The target was a bacterial WecB/TagA/CpsF family glycosyltransferase.

Target sequence: MPFAALSRDEAIARIGAMVRGTGAHQLVLANAHTLNLAAADPAYRDILRAASLVLRDGVGVAIAARLRGRSLAYNFVGTDFMPLLLARIADPQLGVFLFGAAPGVAAAAGEALRRASPAIAIVGATDGYGDFDAVARQVQASGADVLLVALGNPLQERWIAAHLAELNVRLAVGVGALLDFLAGRVPRAPHWIRALRCEWLYRFCLEPGRLWRRYLVGNAKFLWRVARRARMERR

Starting minibinder sequence: SDEEDRELLLEIRENRAMLVIAAVHVRRRVRDAEDAGDEGRAREYRALLRFIEAIIAFLERSYARIERQRRQ

Folding the sequences together gives this model.
Amino acid sequence: MPFAALSRDEAIARIGAMVRGTGAHQLVLANAHTLNLAAADPAYRDILRAASLVLRDGVGVAIAARLRGRSLAYNFVGTDFMPLLLARIADPQLGVFLFGAAPGVAAAAGEALRRASPAIAIVGATDGYGDFDAVARQVQASGADVLLVALGNPLQERWIAAHLAELNVRLAVGVGALLDFLAGRVPRAPHWIRALRCEWLYRFCLEPGRLWRRYLVGNAKFLWRVARRARMERR
Amino acid sequence: SDEEDRELLLEIRENRAMLVIAAVHVRRRVRDAEDAGDEGRAREYRALLRFIEAIIAFLERSYARIERQRRQ
Repeated sequence: MPFAALSRDEAIARIGAMVRGTGAHQLVLANAHTLNLAAADPAYRDILRAASLVLRDGVGVAIAARLRGRSLAYNFVGTDFMPLLLARIADPQLGVFLFGAAPGVAAAAGEALRRASPAIAIVGATDGYGDFDAVARQVQASGADVLLVALGNPLQERWIAAHLAELNVRLAVGVGALLDFLAGRVPRAPHWIRALRCEWLYRFCLEPGRLWRRYLVGNAKFLWRVARRARMERR
Repeated sequence: SDEEDRELLLEIRENRAMLVIAAVHVRRRVRDAEDAGDEGRAREYRALLRFIEAIIAFLERSYARIERQRRQ
């Protein structure tokens, strides 16, 4: 598998360059299910090999890579990584299209993203139950720069690969359950626990030893840095 | 420095975005507890929601203030 061994910040920088640059890029967040499908299906494997960037999602992929002498240290969990990415690259000229999931879910996810990253434009949202070729034309006409596709593995990667040249986007990403997560529909307690408040409190409750003091201080340090910087100007 | 300010502003955007998404989930948990008649859990989730919203507001105010100062 053509995994990139990137830190979080390196991945954000590379993807940001793709979005601002030329050409159409497919990003794959590959989990253990992705690897199983690729092992069984040469055509799917070829799609992953042709993708502009393949990032590790999940411990199982990290273990498989270690058995082959490679280290994929950072875990690009789509529900954590994609909102962070969009927040970091947000720009008033950045158009995002959401495709997939049950009726109503993509629209609700778009609203959540608009609130979370007000600087981006949600230029379209379409469920995964219609005519997929018609959706490709909708995306092309929308002027979207980034397309998030929630059709599940392998369908999302196959659909992106089949249409990438026509979509007129800079970046297309298969995101699985991300749209459901953004809409608040999936009970993702481990993931929302891993948000700012929940990550340090979760560790605080489960590992009361030395580690929780480090996480607590780190979170307080960030908020203090923000407060201090905001107050530097005399009143 | 200007680069330090830019990095801090990006950090604020990241943390705010994740908190906004967390608030979506906590609001759902409040509604679910209310629908189930579990006032104890509803009260706990409402308190958590208020805490998250306070941090979001702080980050929004701080972002705007730092941006204003950088333009001077």

All structures and outcomes described here were predicted by computation, and none was measured in the laboratory.

The starting design served as the running best for the binder mutant Leu10→Phe + Glu14→Leu + Gln72→Phe, which gave a large predicted loss. No reliable complex emerged. Binder Glu14 had formed salt bridges with target Arg8 and Arg88, whereas Leu10 had only grazed the target and Gln72 had no steady partner. Removing a negative charge beside these arginines was therefore the likeliest cause.

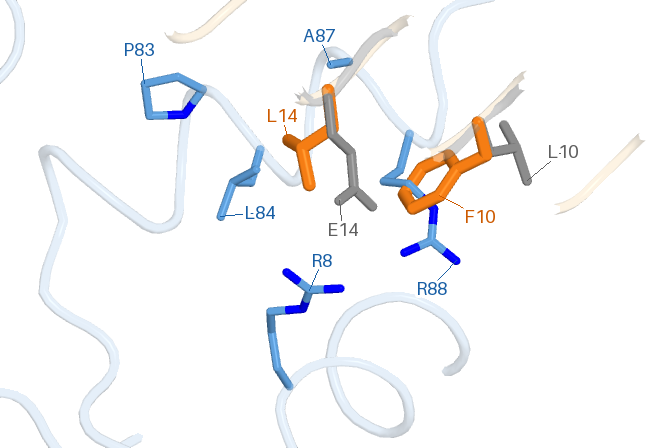
Glu14→Leu and Leu10→Phe are overlaid on the earlier pose near target Arg8 and Arg88, with old side chains gray, new ones orange and target residues blue. Here and below, any dashes link polar atoms that lie close in one sampled model; the text counts only contacts that most of the models share.

Met18→Leu + Ile55→Thr + Arg65→Lys was predicted to bind more weakly. The binder adopted a different pose: its residue 18 left target Leu84 for Ile193 and Cys198, and its residue 65 left target Ala230 for Leu67. With the whole binder displaced, these contacts could not identify the change responsible.

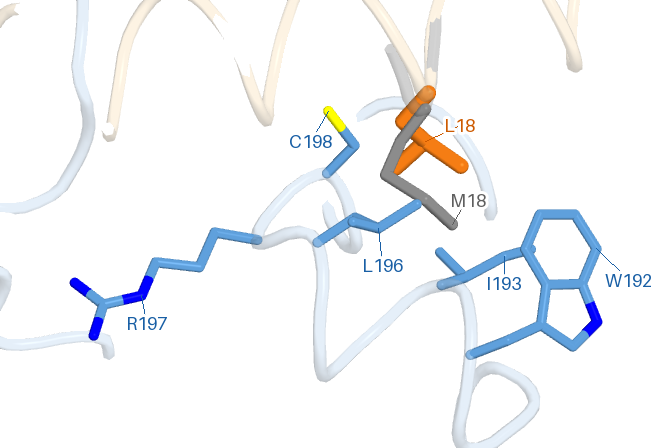
Met18→Leu is shown near target Ile193 and Cys198, with the old binder laid onto the new pose.

Glu11→Phe + Phe58→Ile + Gln69→Asp was predicted to weaken binding greatly, and the binder could not be placed with confidence. Binder Glu11 had paired with target Arg225, Phe58 had rested against target Leu223, Val226 and Ala227, and Gln69 had hydrogen-bonded to target Arg229 and Ala230. Each change altered a contact with the same target helix, so any could have contributed.

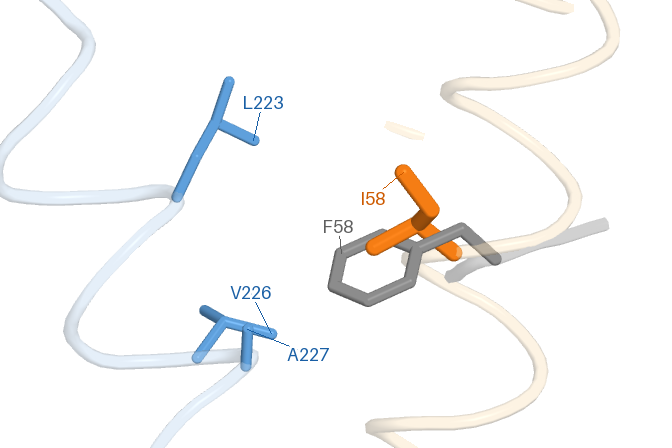
Phe58→Ile is shown beside target Leu223, Val226 and Ala227.

Leu10→Asp + Phe51→Ile + Arg65→Glu left predicted binding essentially unchanged. Binder Asp10 gained a salt bridge with target Arg88. However, Glu65, whose carboxylate cannot donate a hydrogen bond, lost the bond to the target Ala230 backbone, and binder Arg13 lost its bonds to target Ala87 and Ala90. These effects may have cancelled, and the mutant was not kept.

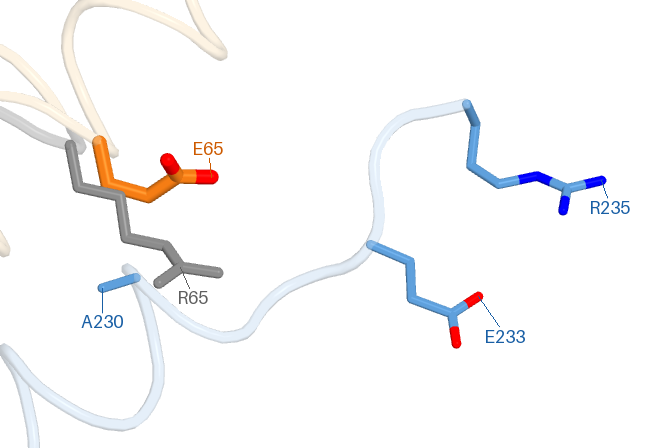
Arg65→Glu is shown with target Ala230, Glu233 and Arg235.

With Glu14→Leu + Arg16→His + Arg28→Tyr came a large predicted loss, and no dependable pose. Besides removing the charge at binder position 14, the mutant replaced arginines that had hydrogen-bonded to the target backbone, Arg16 at Arg115 and Ala116, and Arg28 at Gly184. The recurrence of Glu14→Leu added to the suspicion against it.

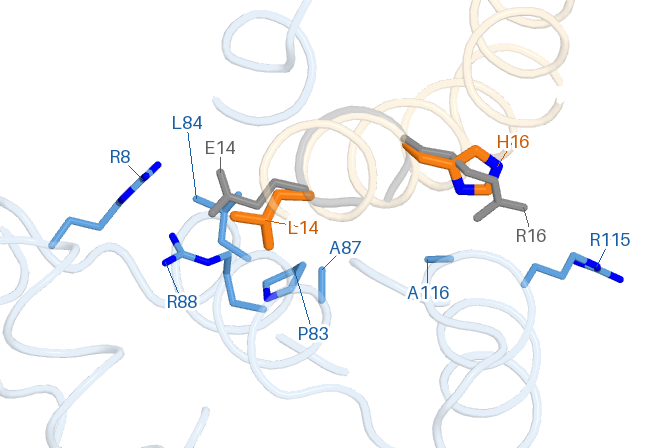
Glu14→Leu and Arg16→His are overlaid on the earlier pose near target Arg8, Arg88, Arg115 and Ala116.

Glu14→Ala + Arg16→Met + Val24→Pro was predicted to bind far more weakly, and its placement was uncertain. Alanine could not replace the salt bridges of binder Glu14. Binder Val24 had made only light contact, but it lay within the first helix, which proline, lacking a backbone amide hydrogen, may have distorted.

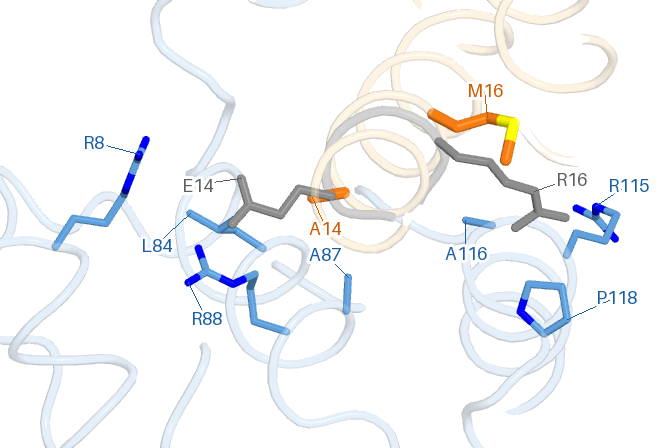
Glu14→Ala and Arg16→Met are shown with target Arg8, Arg88, Arg115 and Ala116.

Glu14→Trp + Ala17→Met + Gln69→Asn produced a large predicted loss, again without a reliable complex. Binder Ala17 had sat against target Ala116, where methionine may have been too bulky. Leucine, alanine and tryptophan at binder position 14 had all accompanied large losses, suggesting that charge mattered more than size, although none was tested alone.

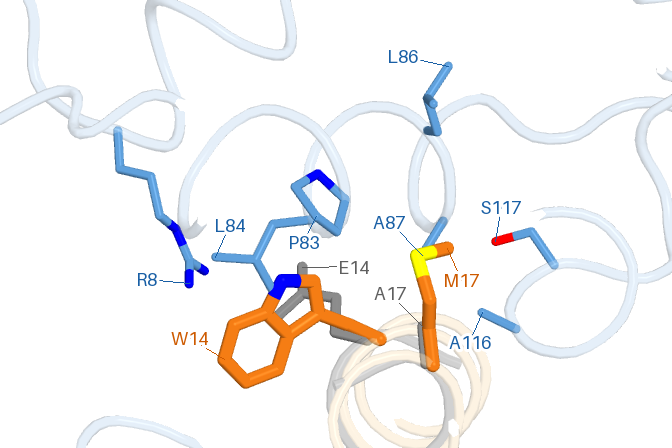
Glu14→Trp and Ala17→Met are overlaid on the earlier pose near target Arg8, Leu84 and Ala116.

Arg16→His + Arg27→Glu + Ile56→Val was predicted to bind more tightly and became the running best. Binder Arg27 had lacked a steady partner, but Glu27 formed a salt bridge with target Arg115. Binder His16 gave up the backbone hydrogen bond to target Arg115, kept that to Ala116, and nestled against Ala116 and Pro118. Binder position 56 stayed out of contact. The charge reversal offered a plausible, unproven explanation, and the result argued against His16 alone having caused the earlier loss.

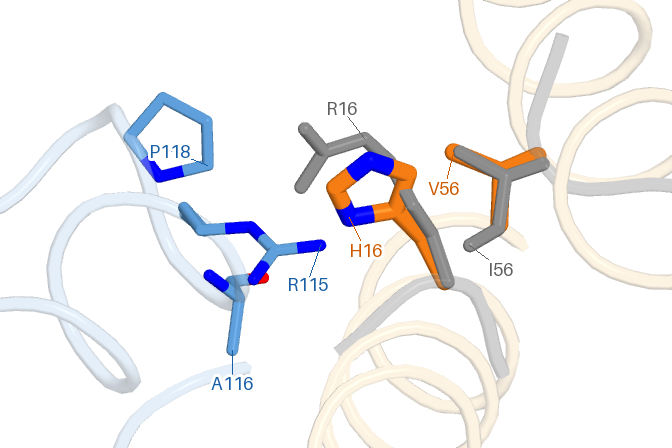
Arg16→His and Ile56→Val are shown with target Arg115, Ala116 and Pro118.

On this new background, Leu8→Val + Ile21→Leu + Glu27→Lys was predicted to weaken binding sharply. The pose shifted, and binder Lys27, now sharing the charge of target Arg115, lost the salt bridge. Binder Leu8 had lain against target Val226 and Arg229, but the shorter valine only brushed Phe222 and Val226. Binder residue 21 exchanged target Phe181 for Ala116. Both charge pairing and hydrophobic fit appeared to suffer.

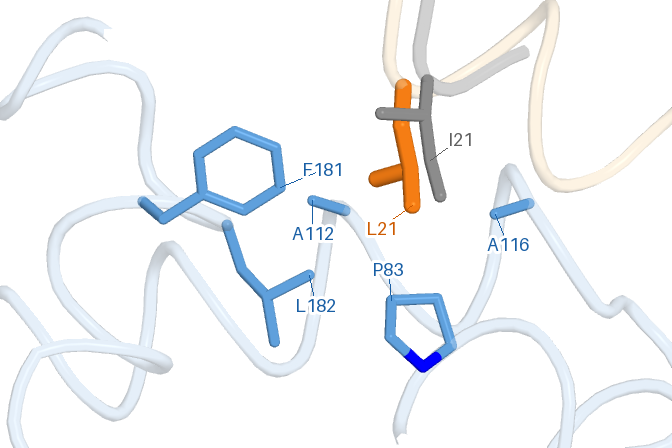
Ile21→Leu is shown among target Pro83, Ala116, Phe181 and Leu182.

For Val20→Met + Phe58→Ile + Arg65→Ala, the predicted loss was large. Binder Met20 met target Arg115 and Ala116, just as valine had. In the binder's second helix, however, Ile58 lost the ring's contacts with target Leu223, Val226 and Ala227, and Ala65 no longer reached target Ala230. The smaller side chains had probably loosened that helix's hold.

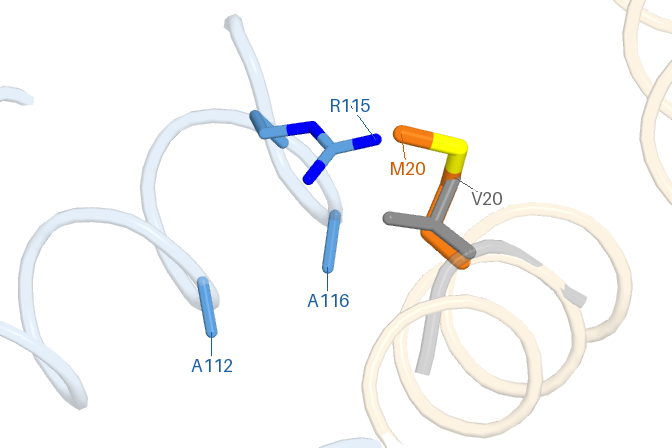
Val20→Met is shown beside target Ala112, Arg115 and Ala116.

Val24→Arg + Leu59→Phe + Ile66→Val was predicted to bind much more weakly, leaving no trustworthy pose to inspect. Binder Val24 had lain near target Arg115 and Leu182, where arginine might bring repulsion and crowding. Phenylalanine may also have overfilled the space binder Leu59 occupied against target Phe222 and Val226, while Val66 had less reach toward target Arg229 and Ala230.

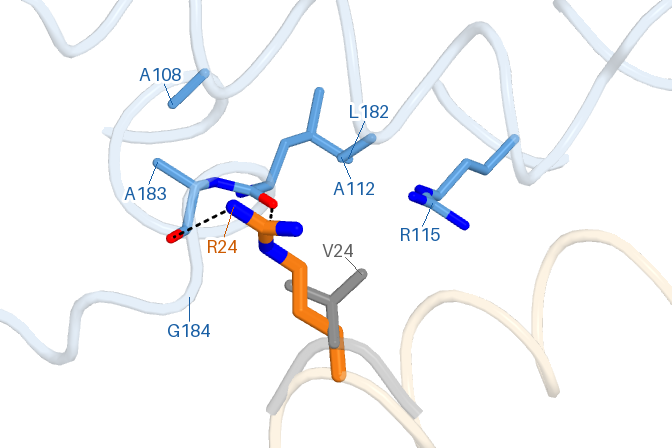
Val24→Arg is shown with target Ala112, Arg115, Leu182 and Gly184.

Ile12→His + Glu27→Lys + Ile66→Val led to a large predicted loss, with the binding mode unresolved. Binder Ile12 had fitted against target Phe222 and Val226, a nonpolar surface probably ill suited to polar histidine. The mutant also removed the acidic partner of target Arg115 and shortened binder residue 66, so the causes could not be separated.

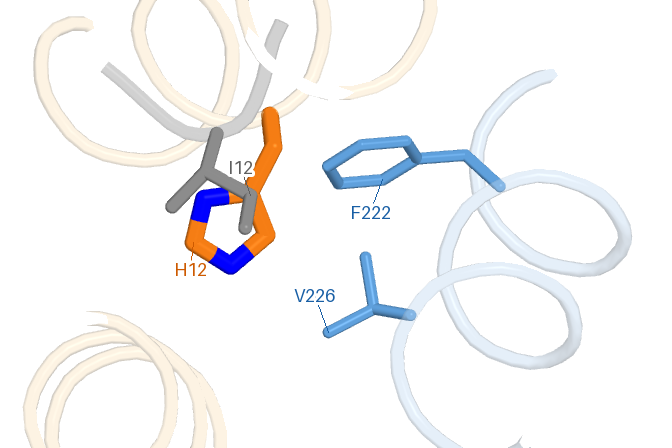
Ile12→His is overlaid on the earlier pose beside target Phe222 and Val226.

Glu44→Arg + Ile55→Thr + Arg65→Lys gave a predicted gain and became the running best. Binder Thr55 kept contact with target Leu223 and added Leu216, Lys65 preserved the hydrogen bond to the target Ala230 backbone, and residue 44 still had no steady partner. Elsewhere, binder Asn15 and Leu19 reached target Tyr215, and Asn15 hydrogen-bonded to target Asn219, perhaps reflecting closer seating of the first helix. The changes at 55 and 65 had earlier accompanied a loss, which now cast suspicion on Met18→Leu, although the backgrounds differed.

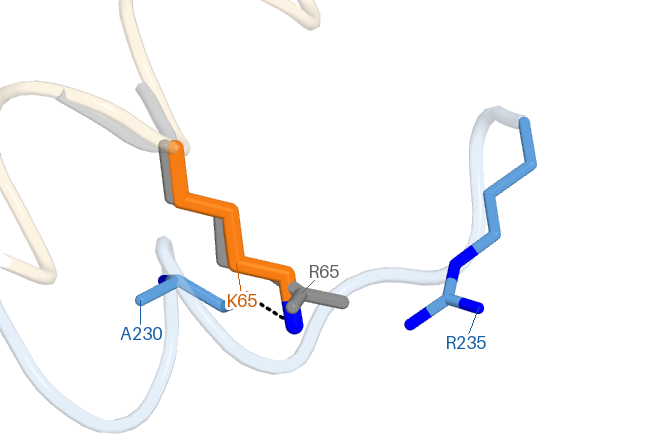
Arg65→Lys is shown with target Ala230 and Arg235.

Made from that design, Ala23→Gly + Leu48→Tyr + Gln72→Lys was predicted to weaken binding greatly. Binder Tyr48 touched target Trp212 as leucine had, and positions 23 and 72 lost only glancing contacts, so the local contacts explained little. Glycine may have destabilized the first helix, where binder Ile21 and His25 lost touch with target Leu211 and Arg185, respectively.

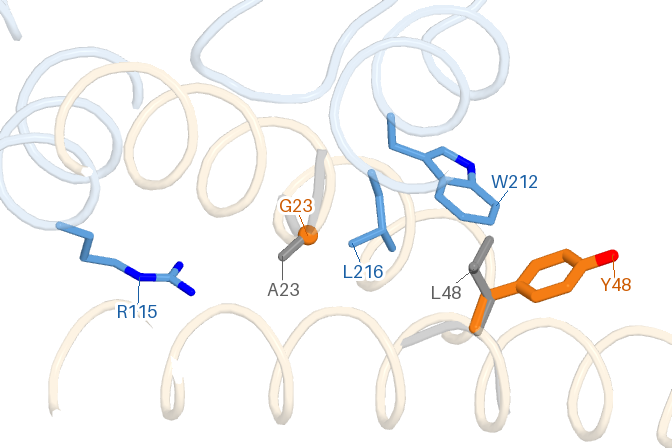
Leu48→Tyr and Ala23→Gly are shown with target Arg115, Trp212 and Leu216.

Val24→Phe + Ile66→Glu + Gln72→Glu suffered a large predicted loss and could not be positioned reliably. Binder Ile66 had leaned on target Arg229, a contact that glutamate might not reproduce despite its complementary charge. At binder position 24, proline, arginine and phenylalanine had all appeared in large losses, consistent with a need for a small residue that leaves the helix intact.

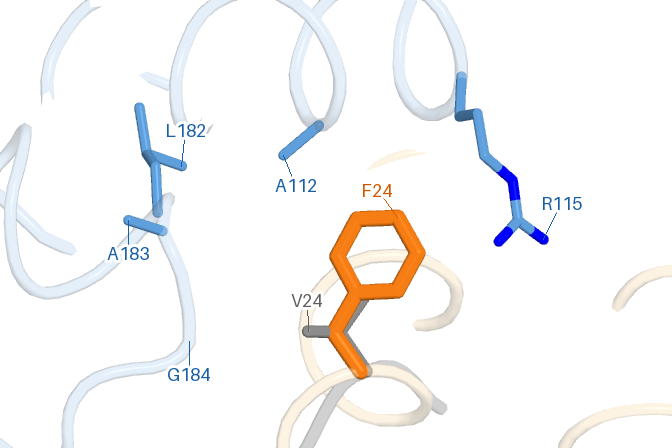
Val24→Phe is shown among target Ala112, Arg115, Leu182 and Gly184.

Glu11→Ala + Leu19→Ala + Arg70→Lys was predicted to bind more weakly. Binder Ala11 still touched target Phe222 but could not pair with Arg225, and Ala19 met target Trp212 in place of Tyr215 and Leu216. Binder position 70 remained peripheral. New contacts elsewhere, including a hydrogen bond from binder Tyr45 to target Glu207, apparently did not compensate for the trimmed side chains.

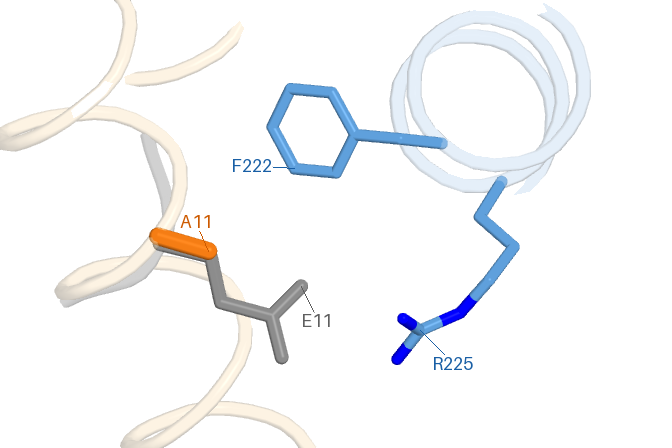
Glu11→Ala is shown beside target Phe222 and Arg225.

The best design overall carried Arg16→His + Arg27→Glu + Glu44→Arg + Ile55→Thr + Ile56→Val + Arg65→Lys. It had a confidently modelled interface and was predicted to bind far more tightly than the start.

Final sequence: SDEEDRELLLEIRENHAMLVIAAVHVERRVRDAEDAGDEGRARRYRALLRFIEATVAFLERSYAKIERQRRQ

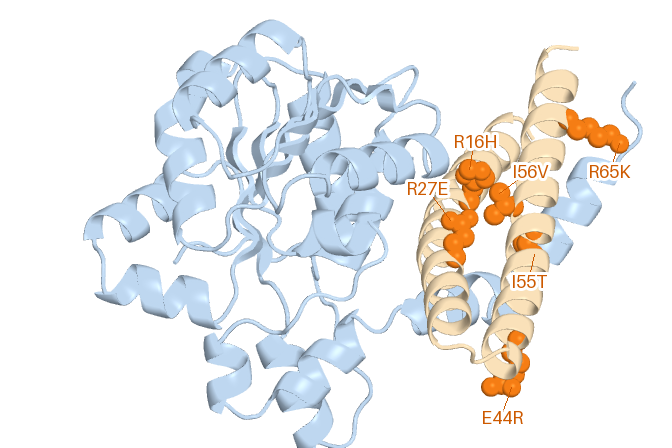
The final complex is shown with the target pale blue, the binder pale orange and side chains that differ from the start as orange spheres.

Taken together, the predictions favored acidic binder residues facing the target's arginines: Glu14 at Arg88, Glu27 at Arg115 and Glu11 at Arg225. They also favored well-fitted nonpolar side chains, with binder Leu8, Ile12, Phe58 and Leu59 covering the patch around target Phe222 and Val226, binder Ile21 against target Phe181 and Leu182, and binder Leu19 against target Tyr215 and Leu216. Hydrogen-bond donors at binder positions 16 and 65 suited the target backbone at Ala116 and Ala230, and threonine at 55 fitted beside target Leu216 and Leu223.

The predictions disfavored removing or reversing those negative charges, shrinking the nonpolar contacts or making them polar, adding bulk at binder positions 17, 24 or 59, and placing proline or glycine in the first helix. Because every mutant combined several changes, each of these preferences remained an inference.